# Designing an antibody Fv against a Neisseria phage associated protein

The target is a phage associated protein from Neisseria, or possibly one domain of it. The modelled binding site lies mostly on strands, which present methionine, phenylalanine and valine side chains among polar ones, and extends onto a largely polar loop.

Target sequence: MKMIARVTGMKRSKGITEKGQSYDSTKLFIEIQFPESQDMCGFATQEFTYGTYENYEKLLASGVKMPFKAEIDFDFVTTGKVVKQIVTNVVPVFEKPKNS

Starting Fv: VH: EVQLQESGPGLVQPSQSLSITCTVSGFSLTNKRLHWVRQSPGKGLEWLGVIGAREERIYNAAFISRLSISKDNSKSQVFFKMNSLQTNDTAIYFCVRLSFYTGGLEYWGQGTLVTVSA VL: DVLMTQTPLSLPVSLGDQASISCRSSQTLLYEDRETQLEWYLQKPGQSPKLLIYKVSNRFSGVPDRFSGSGSGTDFTLKISRVEAADLGVYYCFQNLGFSYTFGGGTKLEIK

Backbone model:
């Protein structure tokens, strides 16, 4: 599944928790309109895993500035009995230079 | 009253591009998503894509290489463009808005028939 | 992508019969921290599809209680307890899992 949307932020983390669980990720924050509902409105920045710690630097090296528009590929991963979406690829879209 | 109306070319030759305009009334495109669906005798209903209020776009993977959705909020219009049409793209094309209460595909246009023939 | 398989493709009935339509997804529709977004639509000849059931089992406003939806995970069912002439047409299931949107292939409910 591919989306064209704004990435509003990213963070990376790598280490070991106090319980000895390792973590190694980049997180993207993508602006998404809420579904139409009487219980929700507007937009939220939603968090998605985008590979490992190294992907943060790869994106910075591409020349992106927050926020940026991108073509974003998603895939499903199964976690126990449920699924969630992760980001598998990000291709920045650079607009004409009024956003230098 | 929510209304959606598709306007398309009717007949298209193979390998050419399809352009359809959806004109909406009774709501604003600045705060609602608009979906595209087509229906053919061989494949039934197929979801094609969506454009959001801030122009975030999601396309069906089977169509991503040739589909583009855009809009003009001031004209209350959404534009559907699909390249490289073939005869199996013959279908009725709909624009669709979700239900406020259920999130389901509640508001459908009348549809526009597009025939692709040599 | 999530594939939705409907069975049967055609369901001939007599008026007053029970009818059962199956929809199966290629992967679980249980999404983390969200209700399952599975819907059923009826399309009558010459009309656009109309919402019958949303979130697996909730009837849309004005839908008679002879329609019921059930299921979870990958397997979902629409039942009609007593078929009426107004129920004839093509039934579609539809799923929304994350940013994936897929219709089933349709089931034609018709008089035998």
């Amino acid at each position: 599944m591919k989306m064209i949307a704004r990435v509003t932020g990213m963070k990376r983390s790598k280490g070991i928790t106090e319980k000895g669980q390792s973590y190694d990720s980049t997180k993207l924050f993508i602006e998404i309109q809420f579904p139409e509902s009487q219980d929700m409105c507007g937009f939220a920045t939603q968090e998605f895993t985008y590979g490992t710690y190294e992907n943060y630097e790869k994106l910075l090296a591409s020349g992106v500035k927050m926020p940026f528009k991108a073509e974003i590929d998603f895939d499903f991963v199964t976690t126990g009995k449920v699924v969630k979406q992760i980001v598998t690829n990000v291709v920045p879209v650079f607009e004409k230079p009024k956003n230098s | 009253e929510v209304q959606l109306q598709e306007s398309g070319p009717g007949l298209v030759q193979p390998s050419q591009s399809l352009s359809i305009t959806c004109t909406v009334s009774g709501f604003s495109l600045t705060n609602k998503r608009l979906h595209w669906v087509r229906q053919s005798p061989g494949k039934g209903l197929e979801w094609l894509g969506v454009i959001g209020a801030r122009e975030e776009r999601i396309y069906n993977a089977a169509f991503i290489s040739r589909l583009s959705i855009s809009k003009d909020n001031s004209k209350s219009q959404v534009f559907f463009k699909m390249n490289s049409l073939q005869t199996n793209d013959t279908a009725i094309y709909f624009c669709v808005r979700l239900s406020f209460y259920t999130g389901g595909l509640e508001y459908w246009g009348q549809g526009t028939l597009v025939t692709v023939s040599a | 992508d999530v594939l939705m398989t409907q069975t049967p493709l055609s369901l001939p009935v007599s008026l007053g019969d029970q009818a059962s339509i199956s929809c199966r997804s290629s992967q679980t529709l249980l999404y983390e921290d969200r209700e399952t977004q599975l819907e059923w639509y009826l399309q009558k000849p010459g009309q656009s599809p109309k919402l019958l059931i949303y979130k697996v089992s909730n009837r849309f406003s004005g839908v008679p209680d002879r329609f019921s939806g059930s299921g979870s995970g990958t397997d979902f069912t629409l039942k009609i307890s007593r078929v009426e002439a107004a129920d004839l047409g093509v039934y579609y299931c539809f799923q929304n899992l994350g940013f994936s949107y897929t219709f089933g292939g349709g089931t034609k409910l018709e008089i035998k």

All structures and outcomes here are computed, with each effect judged by how a structure prediction model scores the interface and none measured in a laboratory. Binder residues are marked VH or VL and numbered sequentially along each chain. Each candidate is compared with the parent sequence, the best design up to that point.

## The VH loops and their VL neighbours

The first candidate combines VH E56→D in CDR-H2 with VH F100→Y in CDR-H3, and is predicted to be harmless but no improvement. The shorter aspartate only grazes target A5, against which the glutamate rested. Tyrosine lies along target S37 and Q38 as phenylalanine did, keeping the backbone hydrogen bond to Q38 but losing the one to S37. Neither conservative change is carried forward.

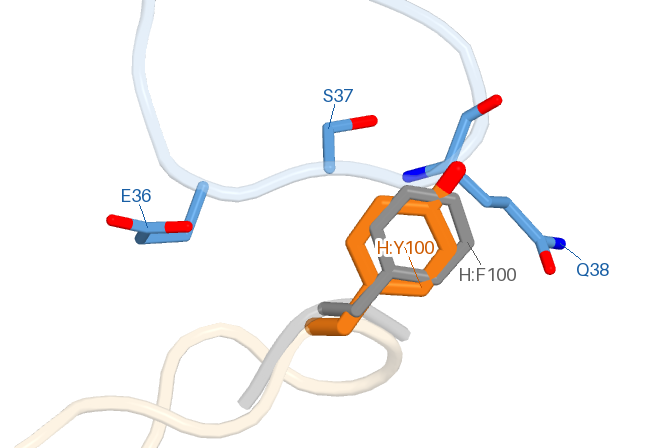
VH F100→Y beside target E36, S37 and Q38, with the old side chain gray, the new one orange and target residues blue. In every panel, a dashed line is a polar contact in that particular model; the discussion ignores those that don't recur across predictions.

Pairing VH R57→D in CDR-H2 with VL S100→N in CDR-L3 is computed to be unfavorable. In the parent sequence, VH R57 touches target I4 and pairs with its backbone, close to the like charge of target K69, while VL S100 rests on target F76. An acid might relieve that repulsion, but the candidate cannot be placed reliably, so the cause of the loss is unclear.

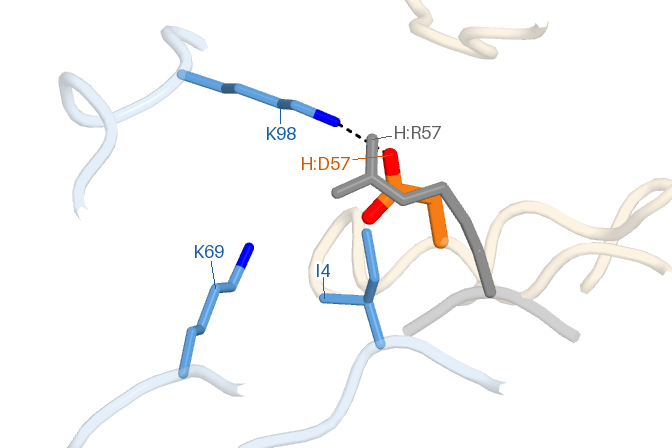
VH R57→D with target I4, K69 and K98.

VH R33→K in CDR-H1 and VH A53→G in CDR-H2 together score above the parent sequence. Like the arginine, lysine lies against target Q33 and hydrogen bonds to its backbone. Glycine keeps the bond from the VH backbone to target Q33 but gives up alanine's contact with target F43. Slimmer residues may fit this spot more easily, although no new contact explains the gain. Both changes are kept.

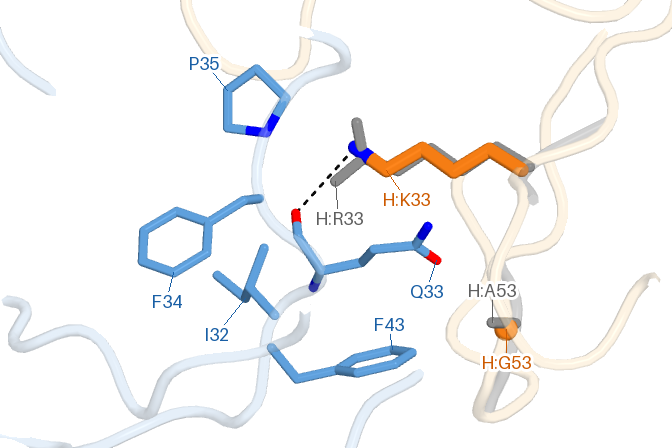
VH R33→K and A53→G around target Q33, F34 and F43.

On its own, VL E32→I in CDR-L1 is expected to hurt. The glutamate forms a backbone-to-backbone hydrogen bond with target V83, and with isoleucine no dependable complex emerges. Since isoleucine has the same backbone groups, its branched, nonpolar side chain presumably suits the loop or its surroundings less well.

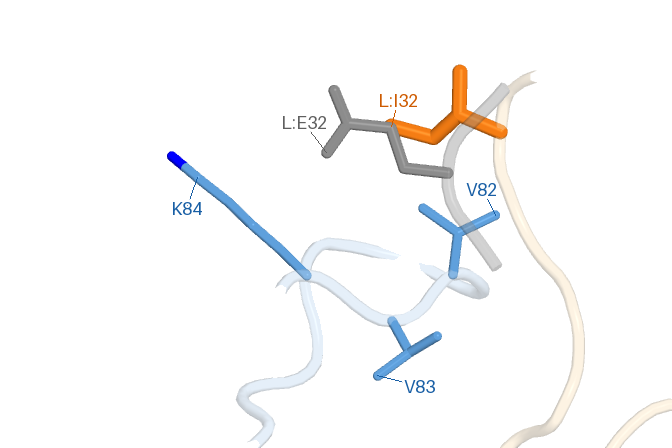
VL E32→I next to target V82, V83 and K84.

The candidate carrying VH R57→E and, in CDR-H3, VH Y101→K is superior by the score. Glutamate preserves the packing and backbone bond with target I4 while removing a positive charge near target K69. Lysine takes over tyrosine's contact with target Q38, and elsewhere VH K32 loses its salt bridge to target E36. Charge relief is plausible but unproven, since neither change is tested alone and the earlier pair containing VH D57 fared worse. This candidate becomes the parent sequence.

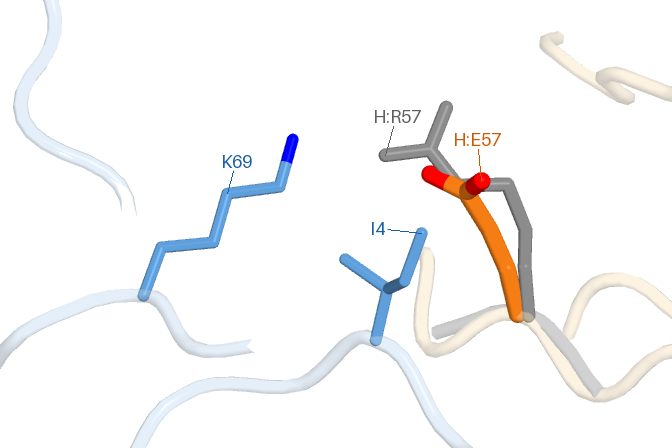
VH R57→E near target I4 and K69.

## The CDR3 loops and surrounding contacts

VH R54→Q in CDR-H2 with VL F99→L in CDR-L3 scores below the parent sequence. Glutamine still touches target E31 and F43 but cannot replace arginine's salt bridge to E31. Leucine retains target F74 and Q85 and picks up M1, yet no longer reaches target M3, I32 or F48. Either the missing charge pair or poorer filling of this hydrophobic patch could be responsible.

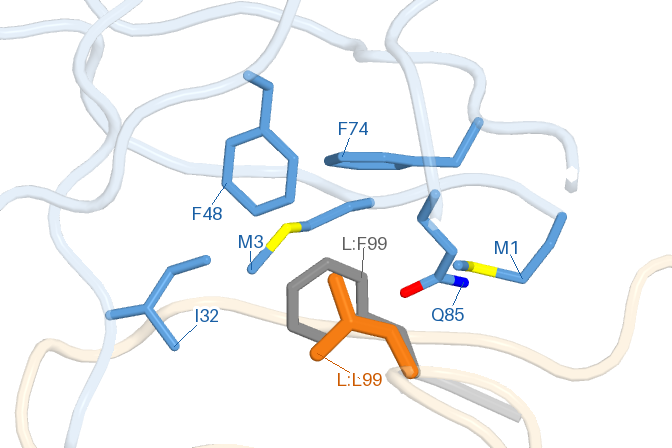
VL F99→L among target M1, M3, I32, F48, F74 and Q85.

Making VH K33→L alongside VH L98→P in CDR-H3 is predicted to be very harmful. VH K33 had rested on target Q33, while VH L98 only brushed target E36. The candidate has no trustworthy placement to inspect. Leucine removes an amino group from a polar region, and proline could distort the loop by restricting its backbone.

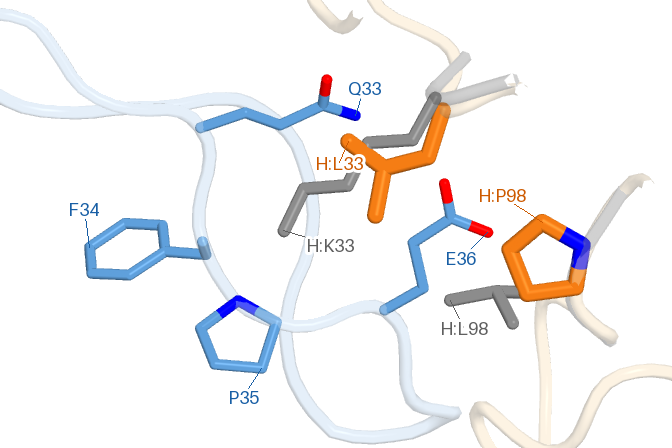
VH K33→L and L98→P laid onto the parent sequence's pose, with target Q33, F34, P35 and E36.

With VH S99→N in CDR-H3 and VL L97→F in CDR-L3, the Fv is inferior by the score. The serine's faint contact with target E36 disappears, and phenylalanine meets target F76 and V83 just as leucine did. The backbone hydrogen bond to target Q85 shifts from VL F99 to VL G98. This suggests some loop rearrangement but does not clearly explain the decline.

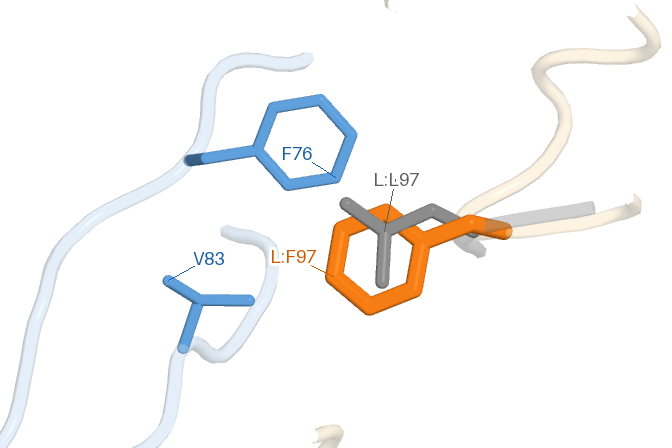
VL L97→F against target F76 and V83.

VH S99→D plus VL E32→R is computed to be strongly unfavorable. The aspartate finds no lasting contact. Arginine loses the glutamate's backbone bond to target V83 and its packing on target K84, and only skims the strand. Contacts of VH I58 with target M3 and of VL L97 with target V83 also vanish. Repulsion from target K84 may contribute, and the earlier isoleucine result also fits a preference for an acid here.

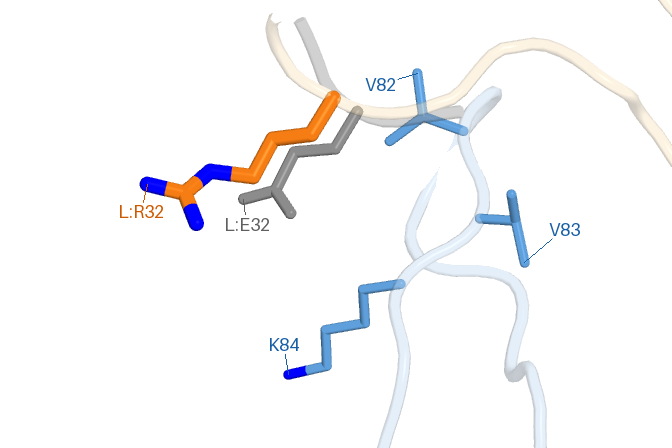
VL E32→R beside target V82, V83 and K84.

The single change VH F100→R scores about level with the parent sequence, which is retained. The phenylalanine, now modelled against target E36, gives way to an arginine that hydrogen bonds to the backbone of target S37. Together with the tyrosine candidate, this suggests that the target's polar loop accepts several kinds of large side chain here.

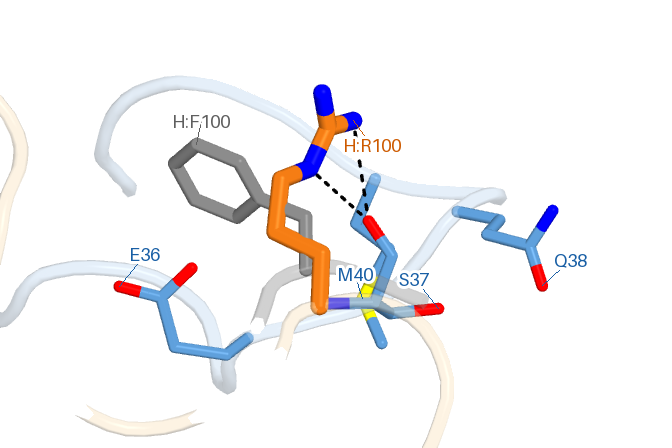
VH F100→R with target E36, S37, Q38 and M40.

## The VH surface around target Q33

Combining VH K33→L with VH K101→E is expected to hurt severely. The two lysines had contacted target Q33 and Q38 respectively, and without them the position of the Fv is uncertain. Both candidates containing VH L33 fall sharply, which casts suspicion on it without isolating it. A glutamate might also be repelled by the target loop bearing E36 and D39.

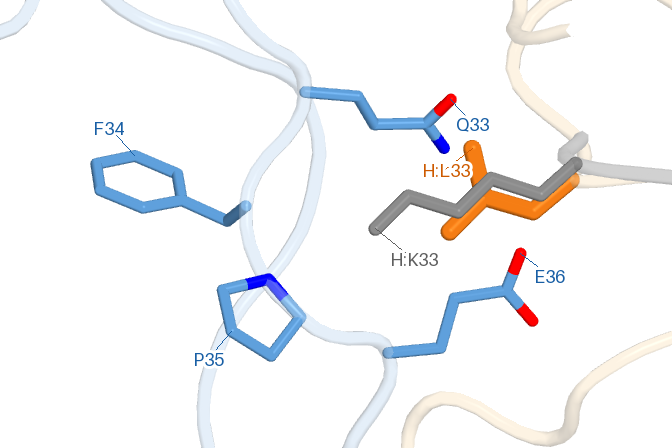
VH K33→L overlaid on the parent sequence's pose, near target Q33, F34, P35 and E36.

VH G52→L, in CDR-H2, scores far below the parent sequence. Glycine makes only glancing contact with target Q33, yet the leucine version yields no reliable binding arrangement. A residue with little contact can still matter, because there may be no room for a side chain.

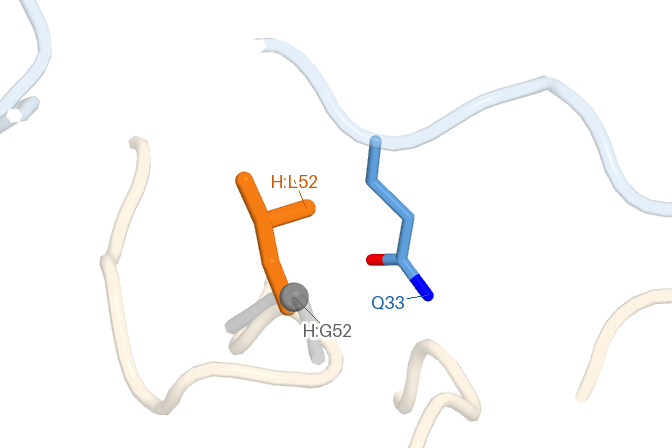
VH G52→L beside target Q33.

A polar residue at the same position, VH G52→N, is predicted to be very harmful. The light touch on target Q33 again gives way to an uncertain complex. With polar and nonpolar replacements faring alike, the likely requirement is glycine's small size or its backbone freedom.

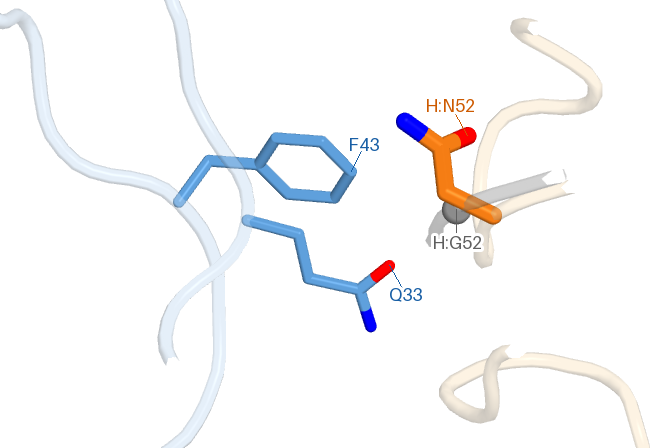
VH G52→N with target Q33 and F43.

## The strands bearing target M3 and V83

The pair VH I58→Y in CDR-H2 and VL F99→M is markedly inferior by the score. Both original residues touch target M3, and the phenylalanine also reaches target I32, F48, F74 and Q85. The new complex is too uncertain for contacts to be read. Tyrosine may crowd the strand, while methionine, like leucine earlier, may be a poor substitute for a broad, rigid ring.

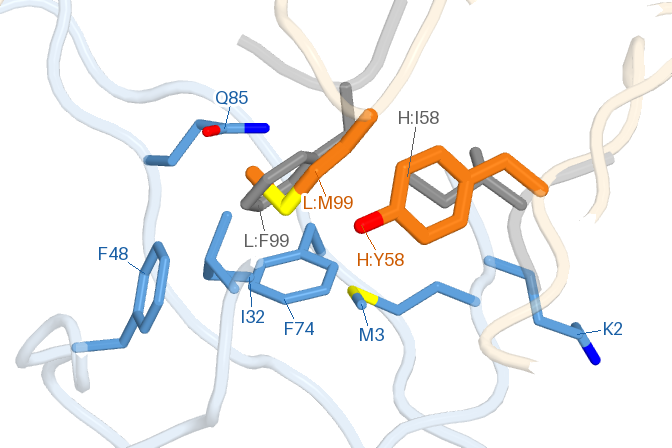
VL F99→M and VH I58→Y among target K2, M3, I32, F48, F74 and Q85.

In CDR-L1, VL L30→F together with VL Y31→E is computed to be highly unfavorable. Leucine had packed against target V82 and paired with the backbone of target V83, while tyrosine covered target V83, K84 and Q85. Now phenylalanine just grazes target K81, and glutamate holds no steady contact. Neighbouring VL E32 loses its backbone bond as well, so the loop appears to peel away from the strand.

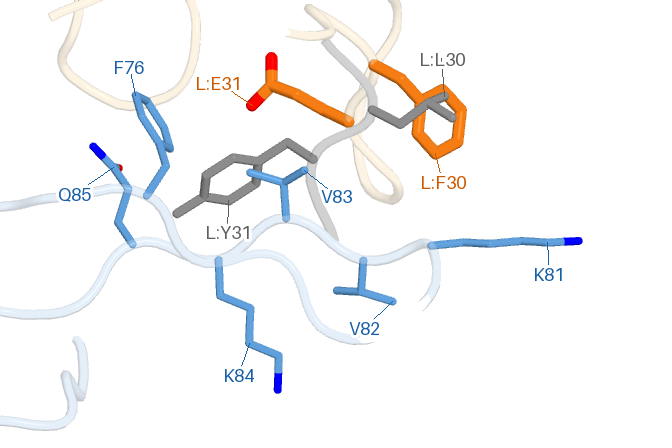
VL L30→F and Y31→E along target K81 to Q85, with target F76.

VH E56→F alone scores far above the parent sequence and is kept. The glutamate had lain against target A5 and I32, hydrogen bonding to the backbone of target Q33. Phenylalanine instead packs against target M3, I32 and Q33. Nearby, VH E55 gains a salt bridge to target R6, VH N31 meets target F43 and VH I58 meets target M1, although VH E57 stops packing on target I4. An aromatic ring probably suits this largely nonpolar surface better than an acid, which is costly to remove from water. That reading also fits the level result for the candidate containing VH D56.

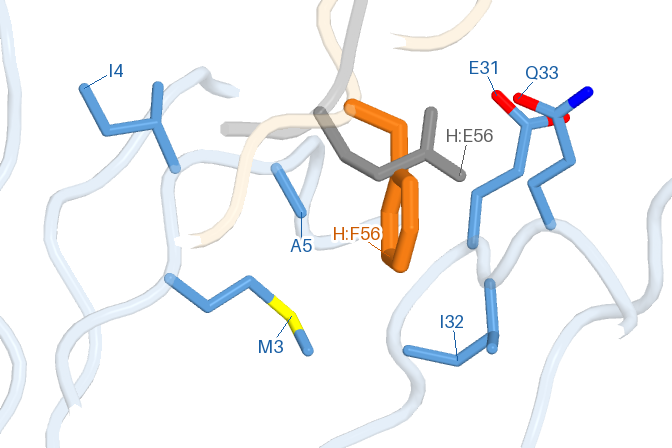
VH E56→F among target M3, A5, I32 and Q33.

## What the target wants from a binder

The best design carries VH R33→K, A53→G, E56→F, R57→E and Y101→K, with VL unchanged. It scores far above the starting Fv, and its interface is predicted with confidence.

Final Fv: VH: EVQLQESGPGLVQPSQSLSITCTVSGFSLTNKKLHWVRQSPGKGLEWLGVIGGREFEIYNAAFISRLSISKDNSKSQVFFKMNSLQTNDTAIYFCVRLSFKTGGLEYWGQGTLVTVSA VL: DVLMTQTPLSLPVSLGDQASISCRSSQTLLYEDRETQLEWYLQKPGQSPKLLIYKVSNRFSGVPDRFSGSGSGTDFTLKISRVEAADLGVYYCFQNLGFSYTFGGGTKLEIK

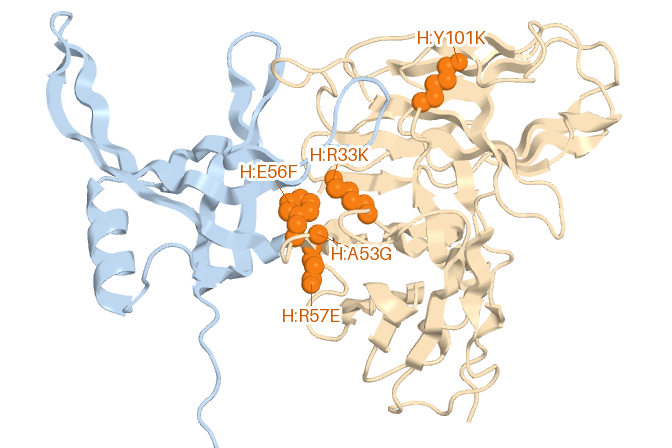
The whole final complex, with the target pale blue, the binder pale orange and side chains that differ from the start as orange spheres.

The predictions favor aromatic rings on the hydrophobic surface around target M3 and I32. VH F56 has the clearest support because it is tested alone. VL F99 extends that packing to target F48 and F74, though its replacements are only tested in pairs.

They also favor backbone pairing along two target strands. VH E57 and Y59 pair with target I4 and K2, while VL L30 and E32 pair with target V83, supported by packing from VL Y31 and L97. Around target Q33, the preferred combination is lysine at VH 33 with glycines at VH 52 and 53. Complementary charges complete the interface, with VH R54 facing target E31 and VH E55 facing target R6 and K69. VH 100 appears comparatively tolerant.

The clearest things to avoid are a side chain at VH 52 and isoleucine at VL 32. Paired changes also argue, less directly, against leucine at VH 33, proline at VH 98, arginine at VL 32, nonaromatic residues at VL 99, and replacing VL L30 and Y31 together.